User: A tyrosine in a target loop rests against a phenylalanine and a tryptophan of the binder. The target is a C-type lectin domain-containing protein from Pomacentridae, possibly just one domain of it.

Target sequence: MMDTMYKDQGTDNQTIQGSELRRGNRNMDIMISNIPCLIFFPPEKTCPAGWSMFTSTCYLLSQESGSWDEGRKDCKGQGADLVVINSPEEQTFLSMFKRGHTWIGLNDKEKEGTWTWVDGTPLTLSYWRNNQPDNGGGHPQLGEEDCAHFRHEIGYWNDISCTTSLQWICEKQP

Starting minibinder, the first baseline: DEELEEEKEFLIRWFKLLLERMREKGINPEEAEKALEEFEKQEPTEEPLQDMFAAMGVMLAMLQQ

In silico complex, binder last:
């Protein structure tokens, strides 16, 4: 902000110390003066370091692997939860964001055969592999709850024992 | 390969969902429709499947604009 002062003599009113810096400074001044009266808006929210933003939501792919419950606990510890998929855009983004088989926030732990998202959002559009899970079909009775995950190759969904060790994706609002 | 055919069928369905989103947002779907038509004719080997997935990434970028 402080204009410096001086320029040396006539050679350099737009002078060496200033030519490029002055253009930069002038460009900065122009940018500032061109900001509309909305400059009083608070800055738009951004995602924390290490998180990725897509459509105003922040996502984190875990570095570790663990059970579905361990993944959920990790997300909750960061002010987030396991990812909930609400649109084809979100499904497509996440399938490119993952790096392997990856937990999502969908399970049938409360009632076998009834799949619910962690946030209570209804399951409407789904991306199950081969009509998995078999909605209304018999589940193998292994005594274990099932949880949903992205498959490694394509992002369609599979169900597997919630105790399986996989990476996970957390989601939160900025 | 039976698994690759399954992947092809799934990608076609998924691609069509993205196409529907493009139409809803008024994004010209012609290039994507052509890509889908060509993909439907190809054998589902690794390269065509990856190409289709990449095309879906382009569609996603257009949907974000």
């Amino acid at each position: 902000m402080m204009d410096t002062m001086y320029k040396d003599q006539g050679t350099d009113n737009q002078t060496i110390q200033g030519s490029e810096l002055r253009r930069g400074n002038r460009n900065m001044d122009i940018m500032i003066s061109n900001i509309p009266c909305l400059i009083f808006f608070p800055p738009e929210k951004t995602c924390p370091a290490g998180w990725s933003m897509f459509t105003s939501t922040c996502y984190l792919l875990s570095q570790e692997s663990g059970s579905w419950d361990e993944g959920r606990k990790d997300c909750k510890g960061q002010g987030a939860d396991l990812v909930v998929i609400n649109s084809p855009e979100e499904q497509t983004f996440l399938s490119m964001f993952k790096r392997g088989h990856t937990w999502i926030g969908l399970n049938d732990k409360e009632k076998e055969g009834t799949w619910t998202w962690v946030d209570g959002t209804p399951l409407t559009l789904s991306y199950w592999r081969n009509n998995q899970p078999d909605n209304g079909g018999g589940h193998p009775q292994l005594g274990e709850e099932d949880c949903a995950h992205f498959r490694h190759e394509i992002g369609y969904w599979n169900d597997i024992s919630c105790t399986t060790s996989l990476q996970w994706i957390c989601e939160k609002q900025p | 390969d039976e698994e690759l055919e399954e992947e092809k069928e799934f990608l076609i369905r998924w691609f069509k969902l993205l196409l529907e989103r493009m139409r809803e947002k008024g994004i010209n779907p012609e290039e994507a429709e052509k890509a889908l038509e060509e993909f439907e004719k190809q054998e589902p080997t690794e390269e065509p499947l990856q190409d289709m997935f990449a095309a879906m990434g382009v569609m996603l970028a257009m949907l974000q604009q």

How are substitutions in this binder judged?

Advisor: Each variant is compared with the baseline, the best design so far. All structures and effects come from computation, and none from experiment.

User: What happens with asparagine in place of Glu7, glutamate in place of Arg13 and alanine in place of Lys25, all in the binder's first helix?

Advisor: The combination is predicted to be strongly damaging. In the baseline, Glu7 lies against the target's Ile154 and Tyr156, Arg13 has no stable partner, and Lys25 grazes the target's Glu89. The variant has no reliable placement, and no single substitution can be blamed.

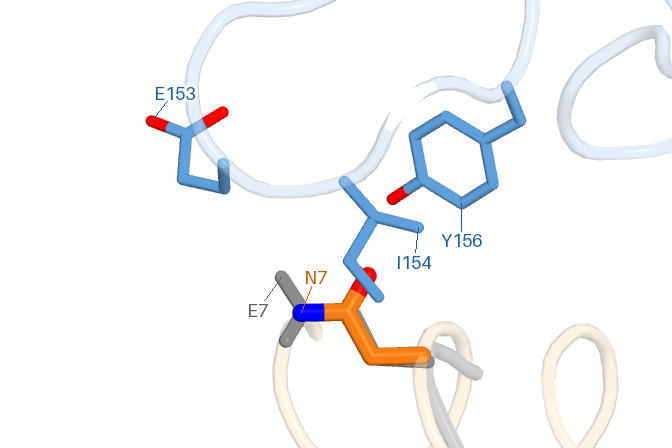
Asparagine (orange) in place of Glu7 (gray), overlaid on the baseline pose near the target's Glu153, Ile154 and Tyr156 (blue). In every panel, a dashed line is a polar contact in that particular model; the text counts only contacts that most of the models share.

User: And glutamine in place of Arg21, in the same helix?

Advisor: The prediction is heavily damaging. Arg21 packs against the target's Pro88 and forms a salt bridge with Glu89. Neutral glutamine only touches Glu89, and the binder shifts, suggesting that the charge pair anchors it.

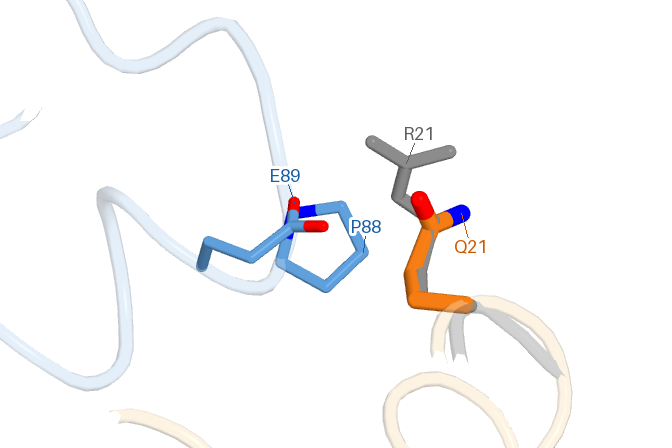
Glutamine in place of Arg21, by the target's Pro88 and Glu89.

User: What about histidine in place of Arg21?

Advisor: It too is predicted to be very damaging. Histidine keeps both target neighbors and hydrogen-bonds to Glu89, while the binder's Glu3 gains a salt bridge to the target's Arg129. A short, mostly neutral ring apparently cannot replace arginine's charge and reach.

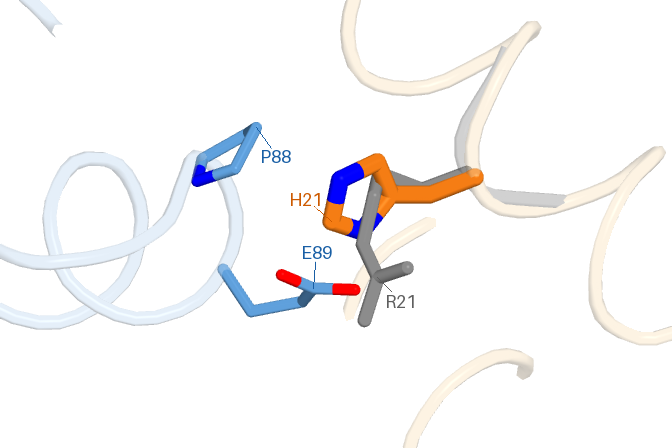
Histidine in place of Arg21, by the target's Pro88 and Glu89.

User: Methionine in place of Glu6, near the start of that helix?

Advisor: Expect a strongly damaging effect. Glu6 forms a salt bridge with Arg129 and a hydrogen bond with Asn130 in a target loop. Methionine merely rests against Asn130, so this polar patch seems to need a polar partner.

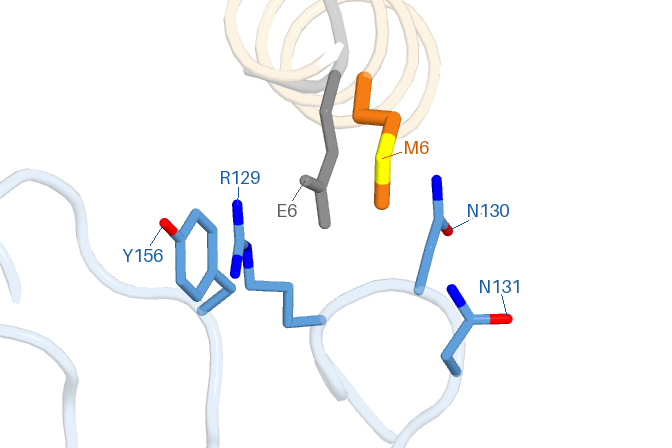
Methionine in place of Glu6, near the target's Arg129 and Asn130.

User: How about glutamine in place of Arg13, with tyrosine in place of Phe53 and phenylalanine in place of Gln64 in the third helix?

Advisor: Together they are predicted to be severely damaging. Phe53 normally lies on the target's Ser95 and Met96, and Gln64 on its Phe54. Without a dependable pose for the variant, the cause stays unclear.

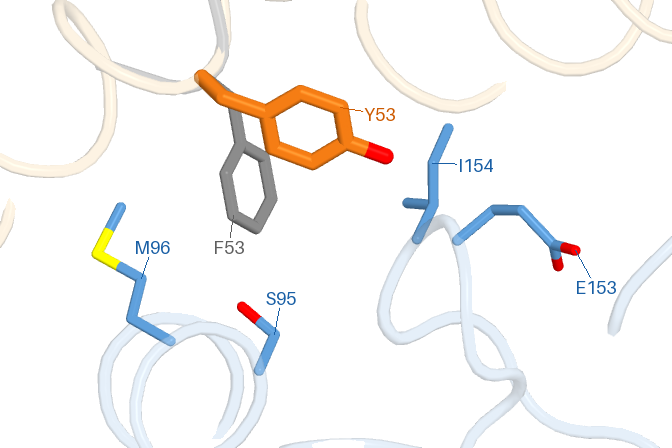
Tyrosine in place of Phe53, overlaid on the baseline pose near the target's Ser95 and Met96.

User: Glutamine in place of Glu7, valine in place of Phe10 and valine in place of Leu60?

Advisor: This set comes out as strongly damaging in the prediction. Phe10 covers the target's Tyr127, Ile154 and Tyr156, while Leu60, in the third helix, meets Phe54, Glu89, Thr92 and Phi93's aromatic ring. No convincing pose emerges, leaving the individual effects unresolved.

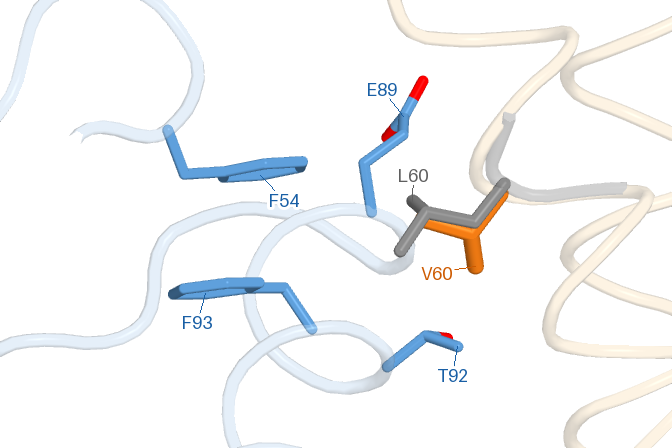
Valine in place of Leu60, overlaid on the baseline pose near the target's Phe54, Glu89, Thr92 and Phe93.

User: Phenylalanine in place of Leu11, phenylalanine in place of Leu18 and lysine in place of Leu60?

Advisor: Again the predicted effect is very damaging. Leu11 touches the target's Ile154, and Leu18 its Pro88 and Thr92. Bulkier rings or a charge in a largely nonpolar patch could interfere, but the variant's placement is too uncertain to say.

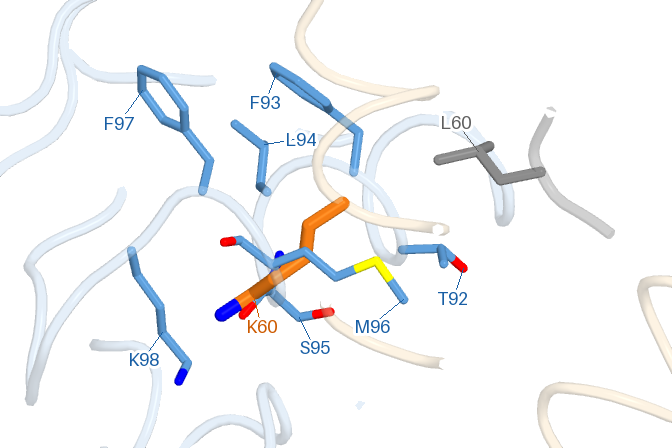
Lysine in place of Leu60, overlaid on the baseline pose near the target's Thr92, Phe93 and Met96.

User: Glutamine in place of Glu7 with asparagine in place of Trp14?

Advisor: The pair is predicted to be advantageous and becomes the baseline. Gln7 stays against the target's Ile154 and Tyr156. Trp14 spanned a patch including the target's Gln91, Thr92, Ser95, Tyr127 and Ile154, whereas Asn14 touches only Tyr127. The binder resettles, bringing its Glu6 against Tyr156 and its Met56 against Thr92. Shedding the large ring may permit this, though neither substitution is tested alone.

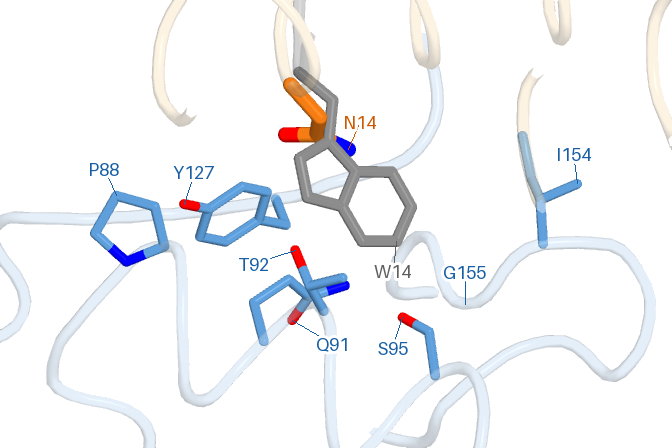
Asparagine in place of Trp14, among the target's Thr92, Ser95, Tyr127 and Ile154.

User: From there, methionine in place of Gln7?

Advisor: That is predicted to be strongly damaging. Methionine keeps the target's Ile154 but leaves Tyr156, the pose moves, and the binder's Glu6 loses its hold on the target's Asn130. Glutamine's polar tip may help keep this end aligned.

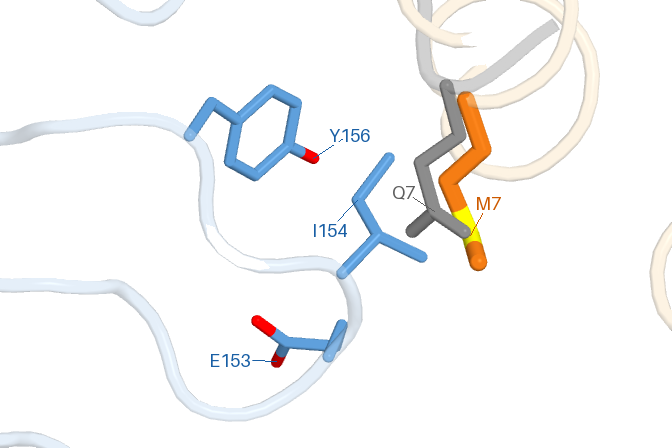
Methionine in place of Gln7, near the target's Ile154 and Tyr156.

User: What if methionine in place of Gln7 comes with phenylalanine in place of Leu18 and methionine in place of Phe53?

Advisor: The modelled outcome is severely damaging. Phe53 now reaches the target's Ile154 as well as Ser95 and Met96, but the variant has no trustworthy pose to compare. Met7 is harmful alone, so little can be inferred about the others.

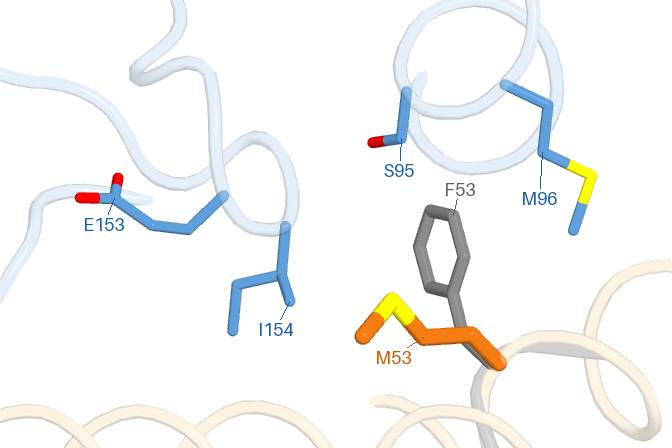
Methionine in place of Phe53, overlaid on the baseline pose near the target's Ser95, Met96 and Ile154.

User: Glutamine in place of Arg21, on this baseline?

Advisor: It is predicted to be highly damaging here too. Arg21 still pairs with the target's Glu89, and without it no credible pose appears, which supports an anchoring role.

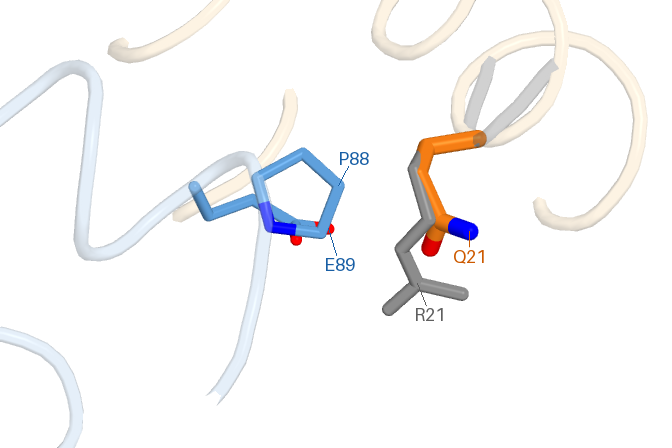
Glutamine in place of Arg21, overlaid on the baseline pose near the target's Pro88 and Glu89.

User: Aspartate in place of Glu3, at the binder's tip?

Advisor: This is predicted to be tolerated, and the baseline keeps Glu3. Aspartate gains a salt bridge to the target's Arg129 and a hydrogen bond to Tyr156, but both acids sit near the like-charged Glu153. The new bonds bring no evident benefit.

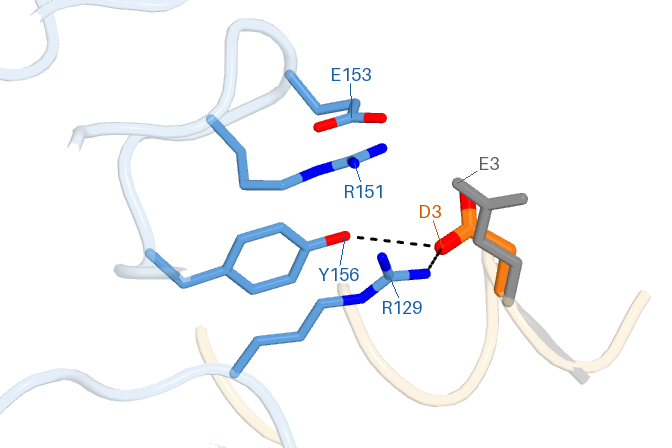
Aspartate in place of Glu3, near the target's Arg129, Glu153 and Tyr156.

User: Valine in place of Leu60, alone?

Advisor: The prediction is advantageous, and Val60 joins the baseline. Valine gives up the target's Phe93 but keeps Phe54, Glu89 and Thr92. The binder's Asn14 gains a hydrogen bond to Thr92, and its Leu18 moves from Thr92 to Glu89. The smaller side chain may let the helices seat better.

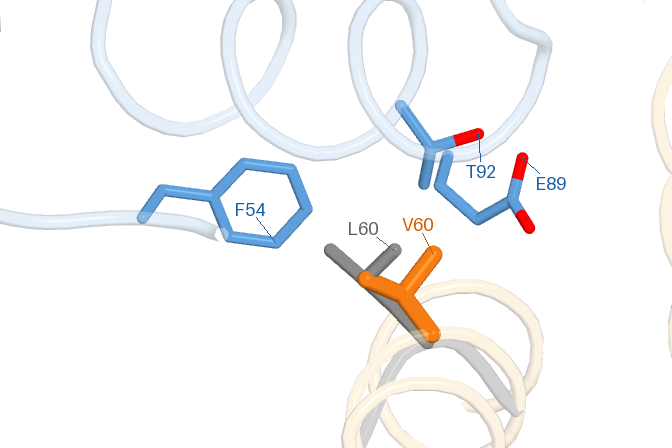
Valine in place of Leu60, by the target's Phe54, Glu89 and Thr92.

User: Leucine in place of Gly57, in the third helix?

Advisor: Leucine is predicted to be tolerated, so Gly57 stays. Glycine only brushes the target's Thr92 and Met96, while leucine packs against both. There seems to be room, but no reward for filling it.

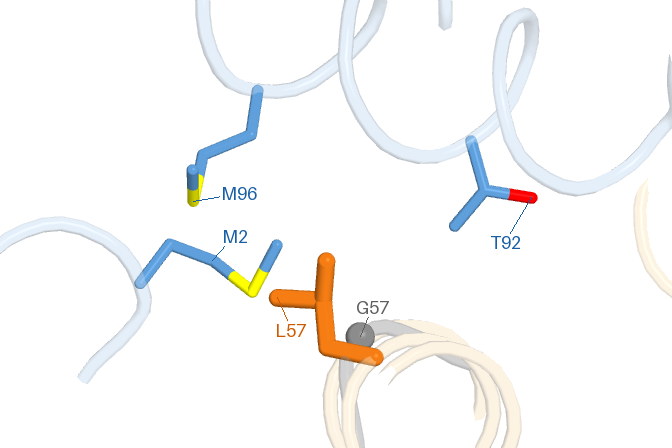
Leucine in place of Gly57, by the target's Thr92 and Met96.

User: Glutamine in place of Glu6?

Advisor: A damaging effect is predicted. Glutamine trades the salt bridge with the target's Arg129 for a hydrogen bond and loses Asn130 and Tyr156. The binder's Glu3 picks up Arg129 and Tyr156 without making up the loss. Taken with methionine, this suggests that position 6 needs its charge.

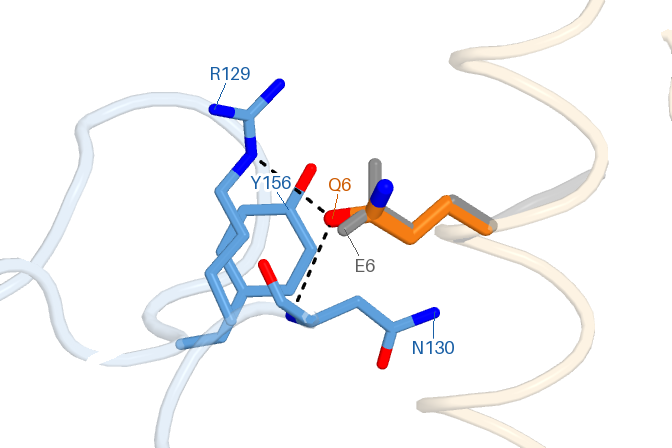
Glutamine in place of Glu6, near the target's Arg129, Asn130 and Tyr156.

User: Valine in place of Phe10, lysine in place of Arg13 and glutamine in place of Met56?

Advisor: These are predicted to be advantageous together, and all are kept. Val10 retains the target's Tyr127, Ile154 and Tyr156. Lys13 hydrogen-bonds to the backbone of the target's Ser126, where arginine had no steady partner, and Gln56 largely withdraws from Thr92. The binder's Glu3 also pairs with the target's Arg151, while its Leu17 leaves Tyr127. Credit cannot be divided among the substitutions.

Notably, Gln7, Val10 and Val60 were damaging together while Trp14 was present, so their value appears to depend on context.

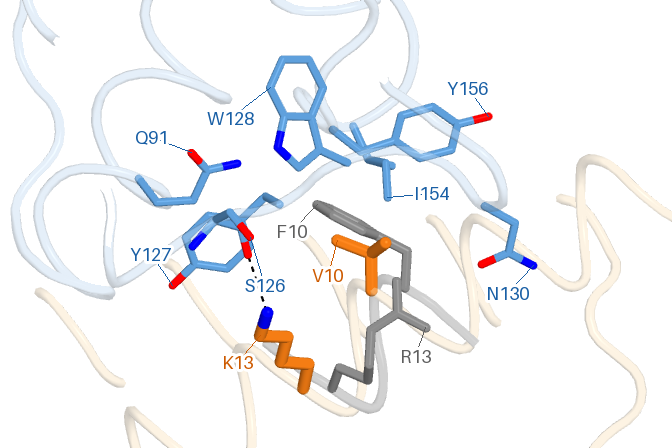
Valine in place of Phe10 and lysine in place of Arg13, near the target's Ser126, Tyr127, Ile154 and Tyr156.

User: Which design is best overall?

Advisor: That last variant, which is predicted to be far better than the start and has a confidently modelled interface.

Final sequence: DEELEEQKEVLIKNFKLLLERMREKGINPEEAEKALEEFEKQEPTEEPLQDMFAAQGVMVAMLQQ

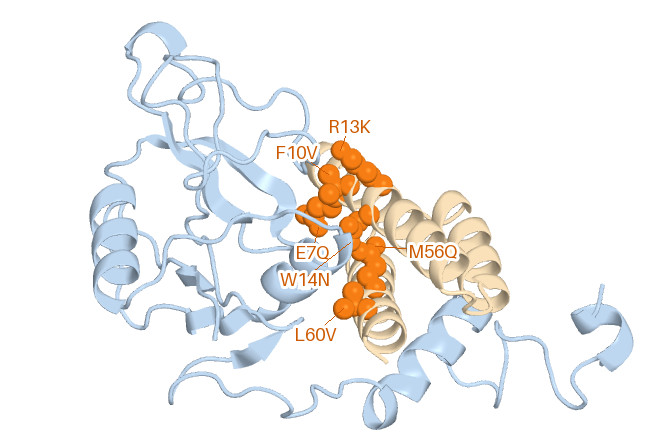
The final complex, with the target pale blue, the binder pale orange and side chains differing from the start as orange spheres.

User: So what does this target want from a binder?

Advisor: The predictions favor charged anchors toward both ends of the first helix: Glu6 for the target's Arg129, and Arg21 for its Glu89. Between them, they favor modest side chains, with Gln7 and Val10 against the target's Ile154 and Tyr156, Asn14 hydrogen-bonding to Thr92 and Tyr127, and Lys13 reaching Ser126. These were gained in combinations, so their separate worth is uncertain.

In the third helix, the predictions favor compact Val60 against the target's Phe54 and Thr92, with Phe53 retained on Met96. The second and third helices also meet the target between Asn25 and Leu38 in the final model, though no variant probes those contacts.

The predictions argue against neutralizing either anchor or putting methionine at position 7, and extra bulk at position 57 brings no gain.